# Substitutions in a minibinder against the NOD2 NACHT domain

The target was the NACHT domain of rabbit (Oryctolagus cuniculus) nucleotide-binding oligomerization domain-containing protein 2, or NOD2.

Target sequence: DTVLVVGEAGSGKSTLLQQVHLLWATGQDFQEFLFVFPFSCRQLQCVARPLSVMTLLFEHCCWPDVGQQDVFQFLLDHPDRILLTFDGFDEFKFKFTDHERHCSPTDPTSVQTLLFNLLQGNLLKNARKVLTSRPDA

Starting binder sequence: QARRRWARLLGDRPEPPYIPSLPGEANFQISIALDALEHLVEEGEEDPEEALEEVVENFRRRLLPRYPEFAEEFEAFAEQLRRIVREYR

Predicted starting complex, target first:
């Protein structure tokens, strides 16, 4: 459930994800997803503290306090209704070899370990993931 | 990022606007859509008033059949968003 979009450096890749988010928000496409979580890899690589999946999702969306636990439970029960988008995946300067397997959605770990396990399907299995990257990465 | 724009326009709240009596998962879906719309406004690439109306119509169709008692609150919320978008331009 991972789609990699490779494009030349510049605004074209970011514009593609913006179009995906807009089409979803306006109801024109991607309506199988009830939730879309956009991430900037540039911003994520600056996060030094360990995060849980819950913290990753809700702290980056500036979410109101009401109902977070019920929403999180829904996400765990229906990951196929989730679209995660990661802009600028080439910003990460790490290799995916040797990363720790991490299956807990509540235990904090590094951003790099969370992303690895999301992509491997150990976290939020069957969630749709779309990544953009430059071709030389 | 979304929180900085909506928070400034709605006062010092760091959270996107929401409908207090609507269930949390519905509010969360609206919040994500508003984040996408705010990004559009930041980029200046599209007509944000037109995009807002499309978002509002999408959620009117998705939510009000299940939650008809919130119709008045939803429309008042939409009008607040319209004022914000007009003022921000």
């Amino acid at each position: 459930d991972t789609v990699l979009v490779v494009g030349e450096a510049g605004s074209g890749k970011s514009t593609l994800l913006q179009q995906v988010h807009l089409l979803w928000a306006t109801g024109q496409d991607f309506q199988e997803f009830l939730f879309v979580f956009p991430f900037s890899c540039r911003q994520l690589q600056c996060v030094a503290r360990p995060l849980s999946v819950m913290t990753l999702l809700f702290e980056h969306c500036c979410w109101p306090d009401v109902g977070q636990q019920d929403v999180f439970q829904f996400l765990l029960d229906h990951p196929d209704r989730i679209l995660l988008t990661f802009d600028g995946f080439d910003e990460f300067k790490f290799k995916f070899t040797d990363h720790e397997r991490h299956c807990s959605p509540t235990d904090p770990t590094s951003v790099q370990t969370l992303l690895f396990n999301l992509l491997q399907g150990n976290l939020l299995k069957n969630a749709r993931k779309v990544l953009t990257s430059r071709p030389d990465a | 990022q979304a929180r900085r724009r909506w928070a400034r326009l709605l006062g010092d709240r760091p959270e996107p606007p929401y409908i207090p009596s609507l269930p949390g998962e519905a509010n969360f879906q609206i919040s994500i859509a508003l984040d996408a719309l705010e990004h559009l406004v930041e980029e200046g690439e599209e007509d944000p008033e037109e995009a807002l109306e499309e978002v509002v119509e999408n959620f009117r169709r998705r939510l009000l059949p299940r939650y008809p008692e919130f119709a008045e609150e939803f429309e008042a919320f939409a009008e607040q968003l319209r004022r914000i978008v007009r003022e921000y331009r």

Every structure and outcome described here was predicted, and none was measured.

## Step 1

Four binder substitutions, E to Y at position 15, Q to F at 29, E to R at 54 and N to R at 58, left predicted binding about the same. The binder adopted a different pose, and its helix 3 lost the hydrogen bonds from E54 to target Q28 and from N58 to the backbone of target A25. In helix 2, position 29 exchanged target L34 and F35 for W24, while loop residue Y15 found no lasting partner. The starting design remained the incumbent.

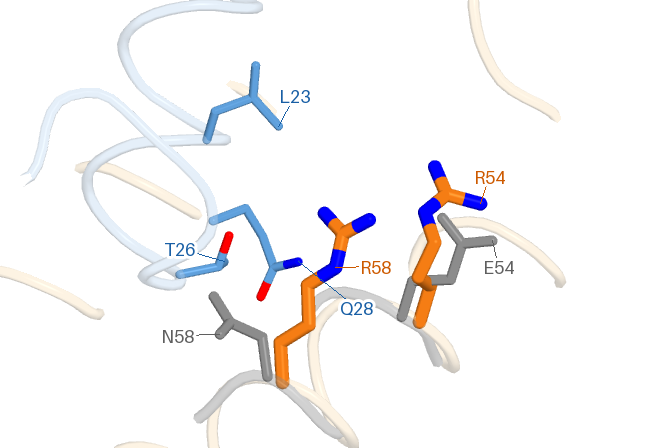
N to R at 58 and E to R at 54 near target L23, T26 and Q28, with the old binder overlaid on the new pose (old side chains gray, new orange, target blue). Each close-up shows one of several predicted models, with close polar atoms joined by dashes; the text counts only contacts that most of the models share.

## Step 2

With R to I at position 62, in helix 3, the binder was predicted to bind far more weakly. The arginine had only grazed target W24, Q31, F33 and L34, yet the variant could not be placed reliably on the target. A short, branched hydrocarbon may have lacked the reach or polarity needed there.

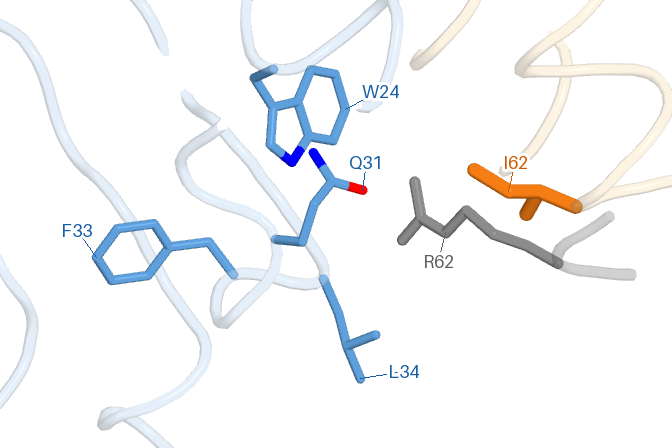
R to I at 62, with target W24, Q31, F33 and L34.

## Step 3

Weaker binding was predicted for Q to E at position 1, E to W at 15, F to A at 28 and N to R at 58. In a different pose, binder E1 formed a salt bridge with target R42, and W15 made no steady contact. Position 28, in helix 2, kept target W63 but lost F35, F37, F58 and V71, and R58 lacked the hydrogen bond to target A25. No substitution could be singled out as the cause.

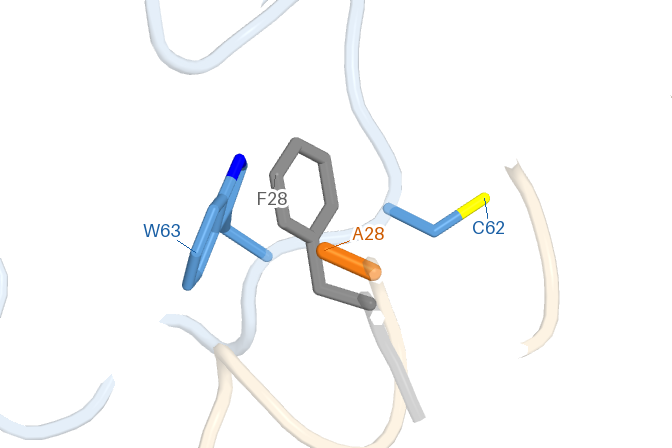
F to A at 28, overlaid near target C62 and W63.

## Step 4

Made alone, F to A at position 28 gave a design predicted to bind more tightly, which became the incumbent. The pose shifted, setting the alanine against target F35, C61 and W63. Binder I32 left target V36 but gained F37 and H21, including a backbone hydrogen bond to the latter. Removing the ring may have let helix 2 settle differently, compensating for the lost aromatic contacts.

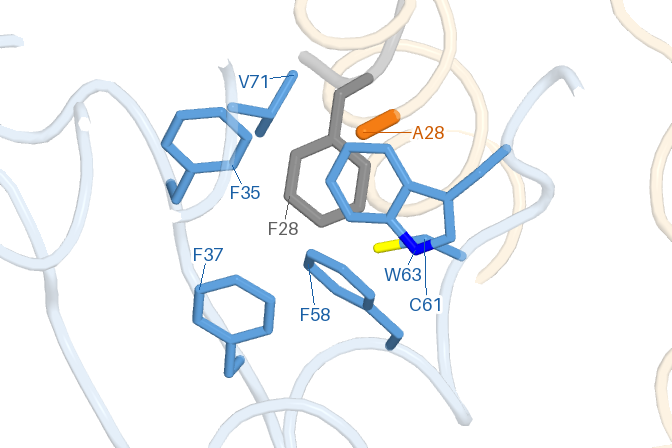
F to A at 28, with target F35, F37, F58, C61, W63 and V71.

## Step 5

A to G at position 28, I to L at 32, N to R at 58 and A to V at 78 made predicted binding much weaker. In a different pose, binder G28 merely brushed target C62, and L32 lost target F35, F37 and C61. Binder R58 bonded to target Q28 instead of A25, while V78, in helix 4, stayed outside the interface. Poorer hydrophobic packing was a plausible cause, and glycine also tends to destabilize helices.

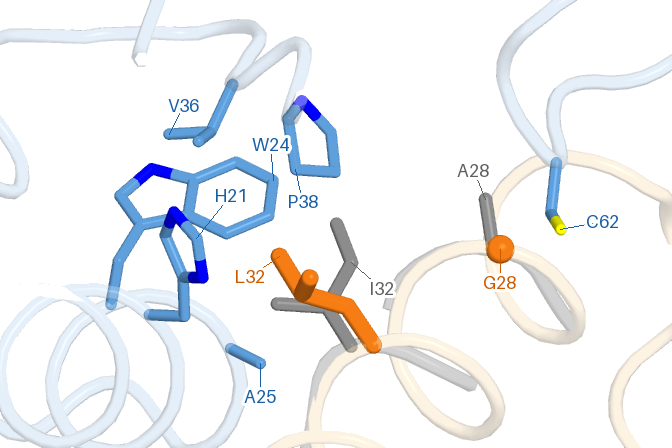
I to L at 32 and A to G at 28, overlaid near target H21, W24, A25, V36, P38 and C62.

## Step 6

After L to A at position 34, the binder was predicted to bind more weakly. Neither side chain at this helix 2 site made steady target contact, but the pose shifted and neighboring A33 lost target A25. The effect was presumably indirect, perhaps through the binder's own packing.

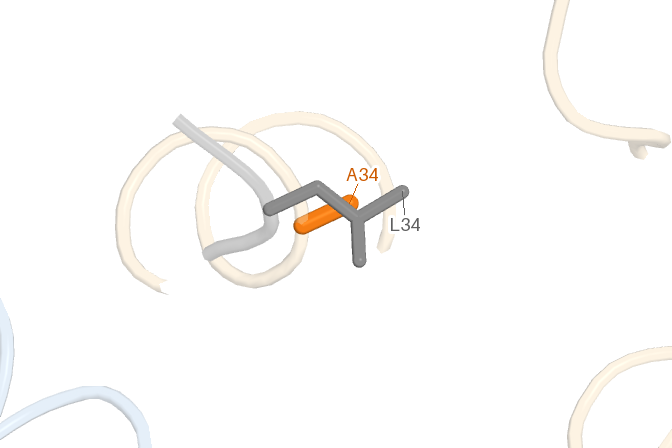
L to A at 34, with no target residue near enough to draw.

## Step 7

G to V at position 24, in helix 2, weakened predicted binding. Glycine had scarcely reached target V71, whereas valine rested against both G67 and V71. However, the binder shifted, separating its A28 from target W63 and its L40 from target L22, and breaking the hydrogen bond from its S31 to target C62. The local gain apparently cost more elsewhere.

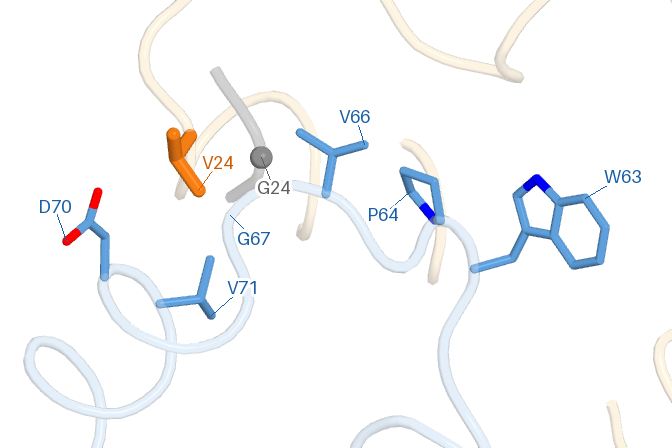
G to V at 24, with target W63, P64, V66, G67, D70 and V71.

## Step 8

Predicted binding hardly changed with W to F at position 6, E to Y at 15, Q to F at 29 and I to L at 32. In helix 1, binder F6 gained target H60, C61 and C62, while Y15 lost target C62 and F29 moved from target F35 to W24. Binder L32 preserved most of isoleucine's contacts, suggesting that leucine was tolerable in this setting. The incumbent stayed.

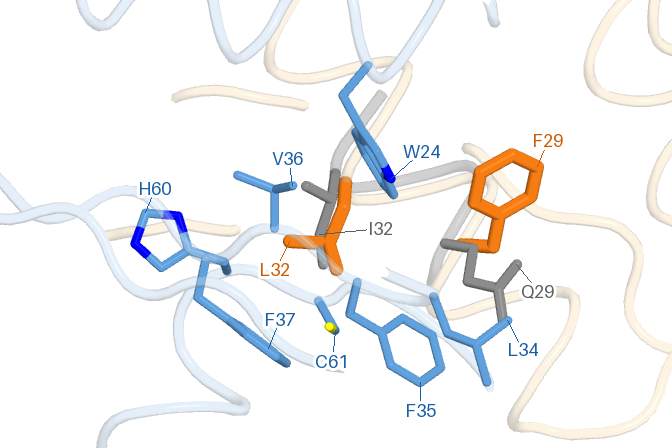
I to L at 32 and Q to F at 29, with target W24, L34, F35, V36, F37, H60 and C61.

## Step 9

The variant with E to Q at position 54 was predicted to bind about as tightly as the incumbent and was not kept. Glutamine still lay against target T26 but lost the hydrogen bond to Q28 as the pose shifted. Neither that bond nor the negative charge seemed essential.

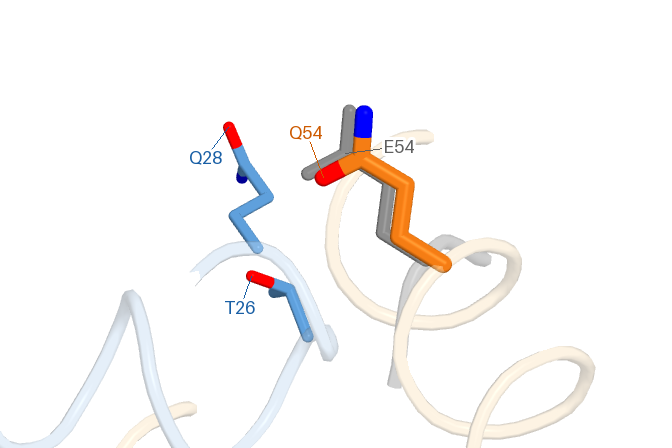
E to Q at 54, with target T26 and Q28.

## Step 10

N to Q at position 58 led to weaker predicted binding. Asparagine had hydrogen-bonded to the backbone of target A25 and touched T26 and G27. Glutamine, in a different pose, met target T26 and Q28 without that bond. Since both carry an amide, the extra methylene probably spoiled the geometry.

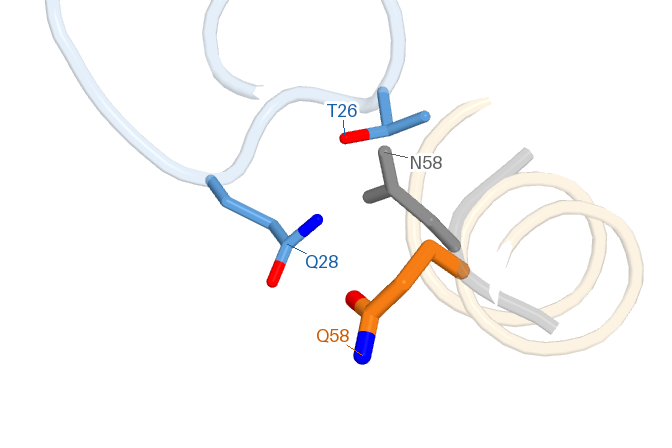
N to Q at 58, overlaid near target T26 and Q28.

## Step 11

A design combining A to R at position 7, G to P at 24, A to F at 28 and E to V at 46 was predicted to bind more tightly and became the incumbent. In a shifted pose, the restored F28 lay among target F35, F37, F58, C62, W63, P64 and V71. Binder P24 reached target V66 and G67, and loop residue V46 met target L22, where glutamate had had no steady partner. R7, in helix 1, made no lasting contact.

Broader nonpolar contact may explain the gain. Given step 4, the value of the ring at 28 may have depended on its companions, or they may have outweighed its cost.

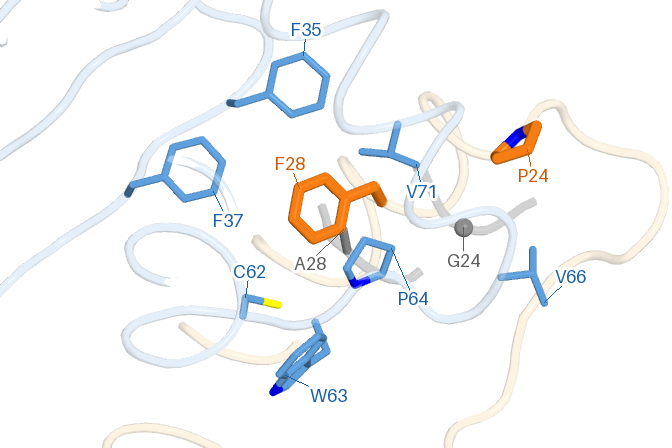
A to F at 28 and G to P at 24, with target F35, F37, C62, W63, P64, V66 and V71.

## Step 12

Far weaker binding was predicted for A to P at position 2, F to M at 28 and I to S at 32. Binder M28 and S32 both lost target F37, and S32 also lost target W24, although it hydrogen-bonded to the V36 backbone. Binder P2 made only glancing contacts. A small polar side chain and a flexible thioether probably covered this aromatic surface poorly.

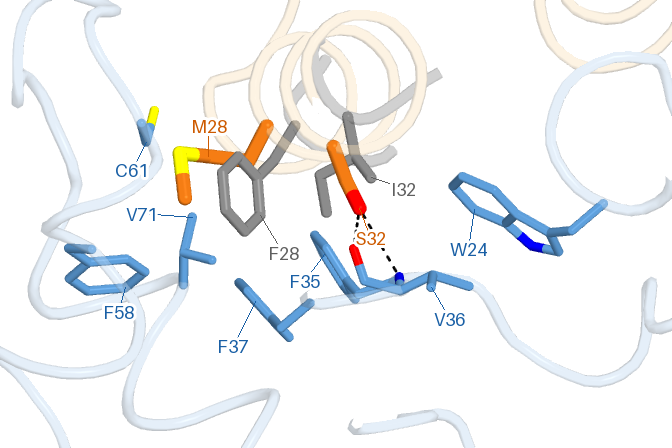
F to M at 28 and I to S at 32, with target W24, F35, V36, F37, F58, C61 and V71.

## Step 13

With A to Y at position 2, Y to K at 18 and R to L at 61, predicted binding was probably weaker. The binder's loop residue Y18 had rested on target D65 and V66, whereas lysine hardly reached D65 despite its opposite charge. Binder positions 2 and 61 had marginal contacts at most, before and after. Losing the tyrosine ring offered a tentative explanation.

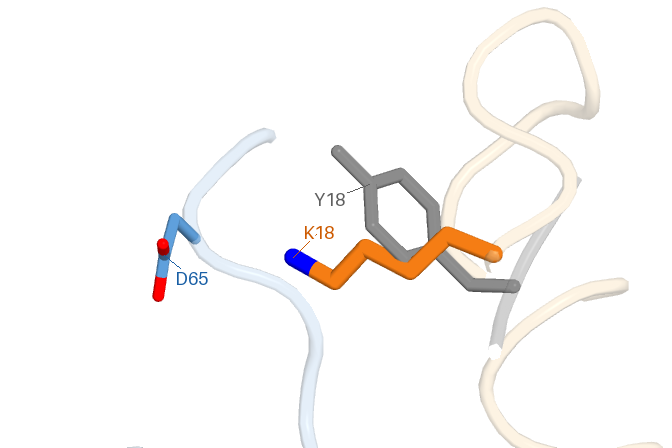
Y to K at 18, overlaid near target D65.

## Step 14

On its own, A to P at position 2 left predicted binding essentially unchanged. This residue of the N-terminal loop went from skimming target E59 to lying against W63. Binder R4 and R13 gained salt bridges to target D65 while binder S31 lost its hydrogen bond there, possibly an even trade. The incumbent was retained.

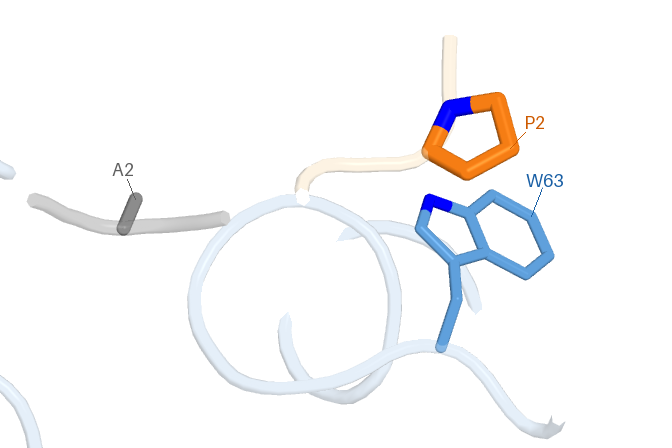
A to P at 2, overlaid near target W63.

## Step 15

P to Y at position 17, V to N at 55 and R to F at 62 produced a design predicted to bind much more weakly. The binder's loop residue Y17 reached target P64 and V66, but neighboring Y18 lost its packing. In helix 3, N55 gave up valine's close fit against target A25 and T26, and F62 could not reproduce arginine's hydrogen bond to target Q31. The result echoed step 2, although position 62 was not isolated here.

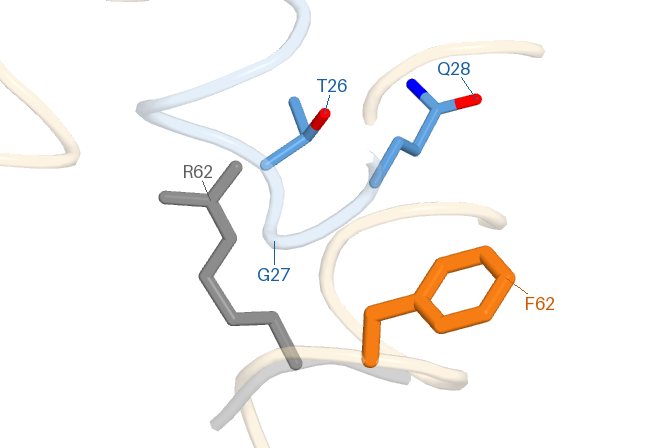
R to F at 62, overlaid near target T26, G27 and Q28.

## Step 16

A to K at position 33, in helix 2, made no appreciable difference to predicted binding and was not adopted. Lysine kept alanine's contacts with target W24 and A25 and added hydrogen bonds to Q31 and the W24 backbone. Losses elsewhere, including binder V46 against target L22 and binder E54 against target T26, may have offset them.

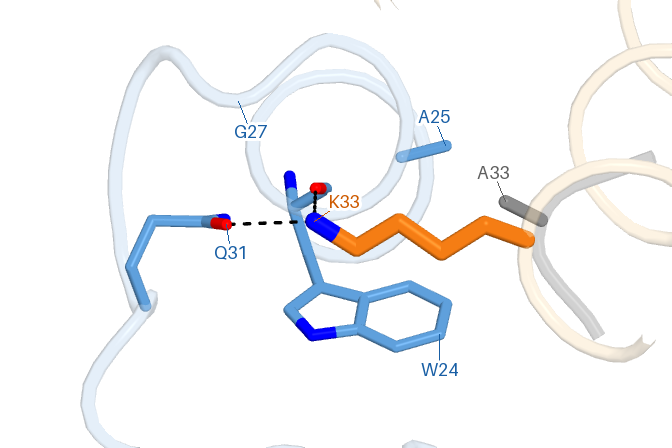
A to K at 33, with target W24, A25, G27 and Q31.

## Step 17

Together, A to P at position 2, A to K at 33 and F to L at 59 gave a new incumbent, predicted to bind more tightly. Binder K33 bonded as in step 16, P2 touched the target only lightly, and L59, in helix 3, lost phenylalanine's faint contact with target A25. Binder N58 exchanged its bonds to the target W24 and A25 backbone for one to Q31, and binder R62 gained a bond to the Q31 backbone.

Because the first two substitutions had each been neutral, L59 may have helped reseat helix 3. It was never tested alone, however, and a joint effect remained possible.

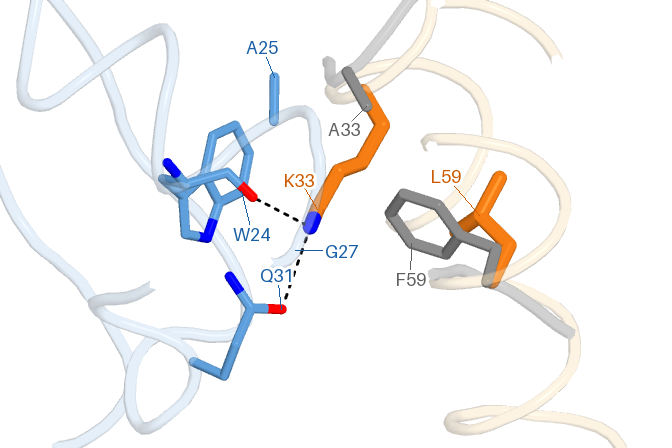
A to K at 33 and F to L at 59, with target W24, A25, G27 and Q31.

## Step 18

Predicted binding fell sharply with R to F at position 3, F to M at 28 and R to Y at 62. In the N-terminal loop, position 3 lost its salt bridge to target D65, as did binder R7. Binder M28 kept target F35, F37 and F58 but lost C62, P64 and V71, while Y62 retained target L34 without the bonds to Q31. Any of these losses could have contributed.

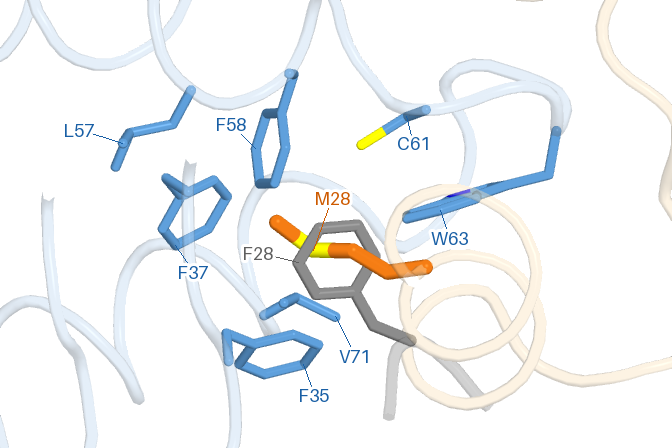
F to M at 28, with target F35, F37, L57, F58, C61, W63 and V71.

## What the predictions favored

The incumbent from step 17 was the best design, predicted to bind far more tightly than the start through a confidently modelled interface. It carried the new residues P2, R7, P24, K33, V46 and L59.

Final sequence: QPRRRWRRLLGDRPEPPYIPSLPPEANFQISIKLDALEHLVEEGEVDPEEALEEVVENLRRRLLPRYPEFAEEFEAFAEQLRRIVREYR

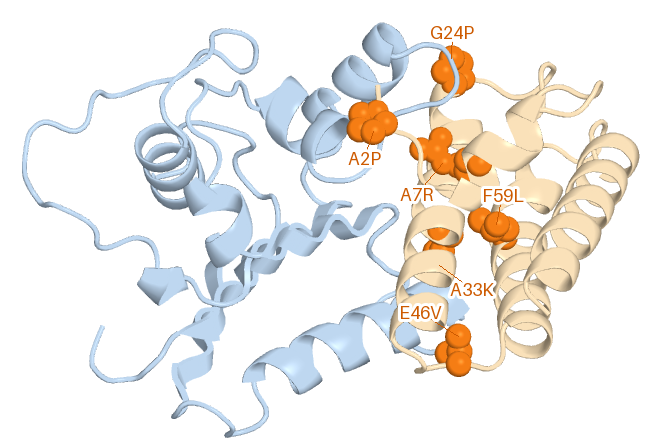
The final complex, with the target pale blue, the binder pale orange and side chains that differ from the start as orange spheres.

The predictions favored a hydrophobic center on helix 2, with binder F28 and I32 covering the target surface around F35 and F37. Alanine at 28 was preferred in one background and leucine at 32 was tolerated in one combination. Methionine or glycine at 28 and serine at 32 appeared only in combinations that fared far worse. Around this center, binder Y18, P24 and V46 extended the packing to target V66, G67 and L22, respectively.

At the edges, the predictions favored polar side chains of suitable reach. Binder K33, N58 and R62 converged on target Q31, while binder R3 and R7 paired with target D65. Arginine at 62 had the strongest support, since every variant lacking it was predicted to bind far more weakly. The predictions also argued against glutamine at 58, valine at 24 and alanine at 34, each of which moved the binder on the target and weakened its computed binding.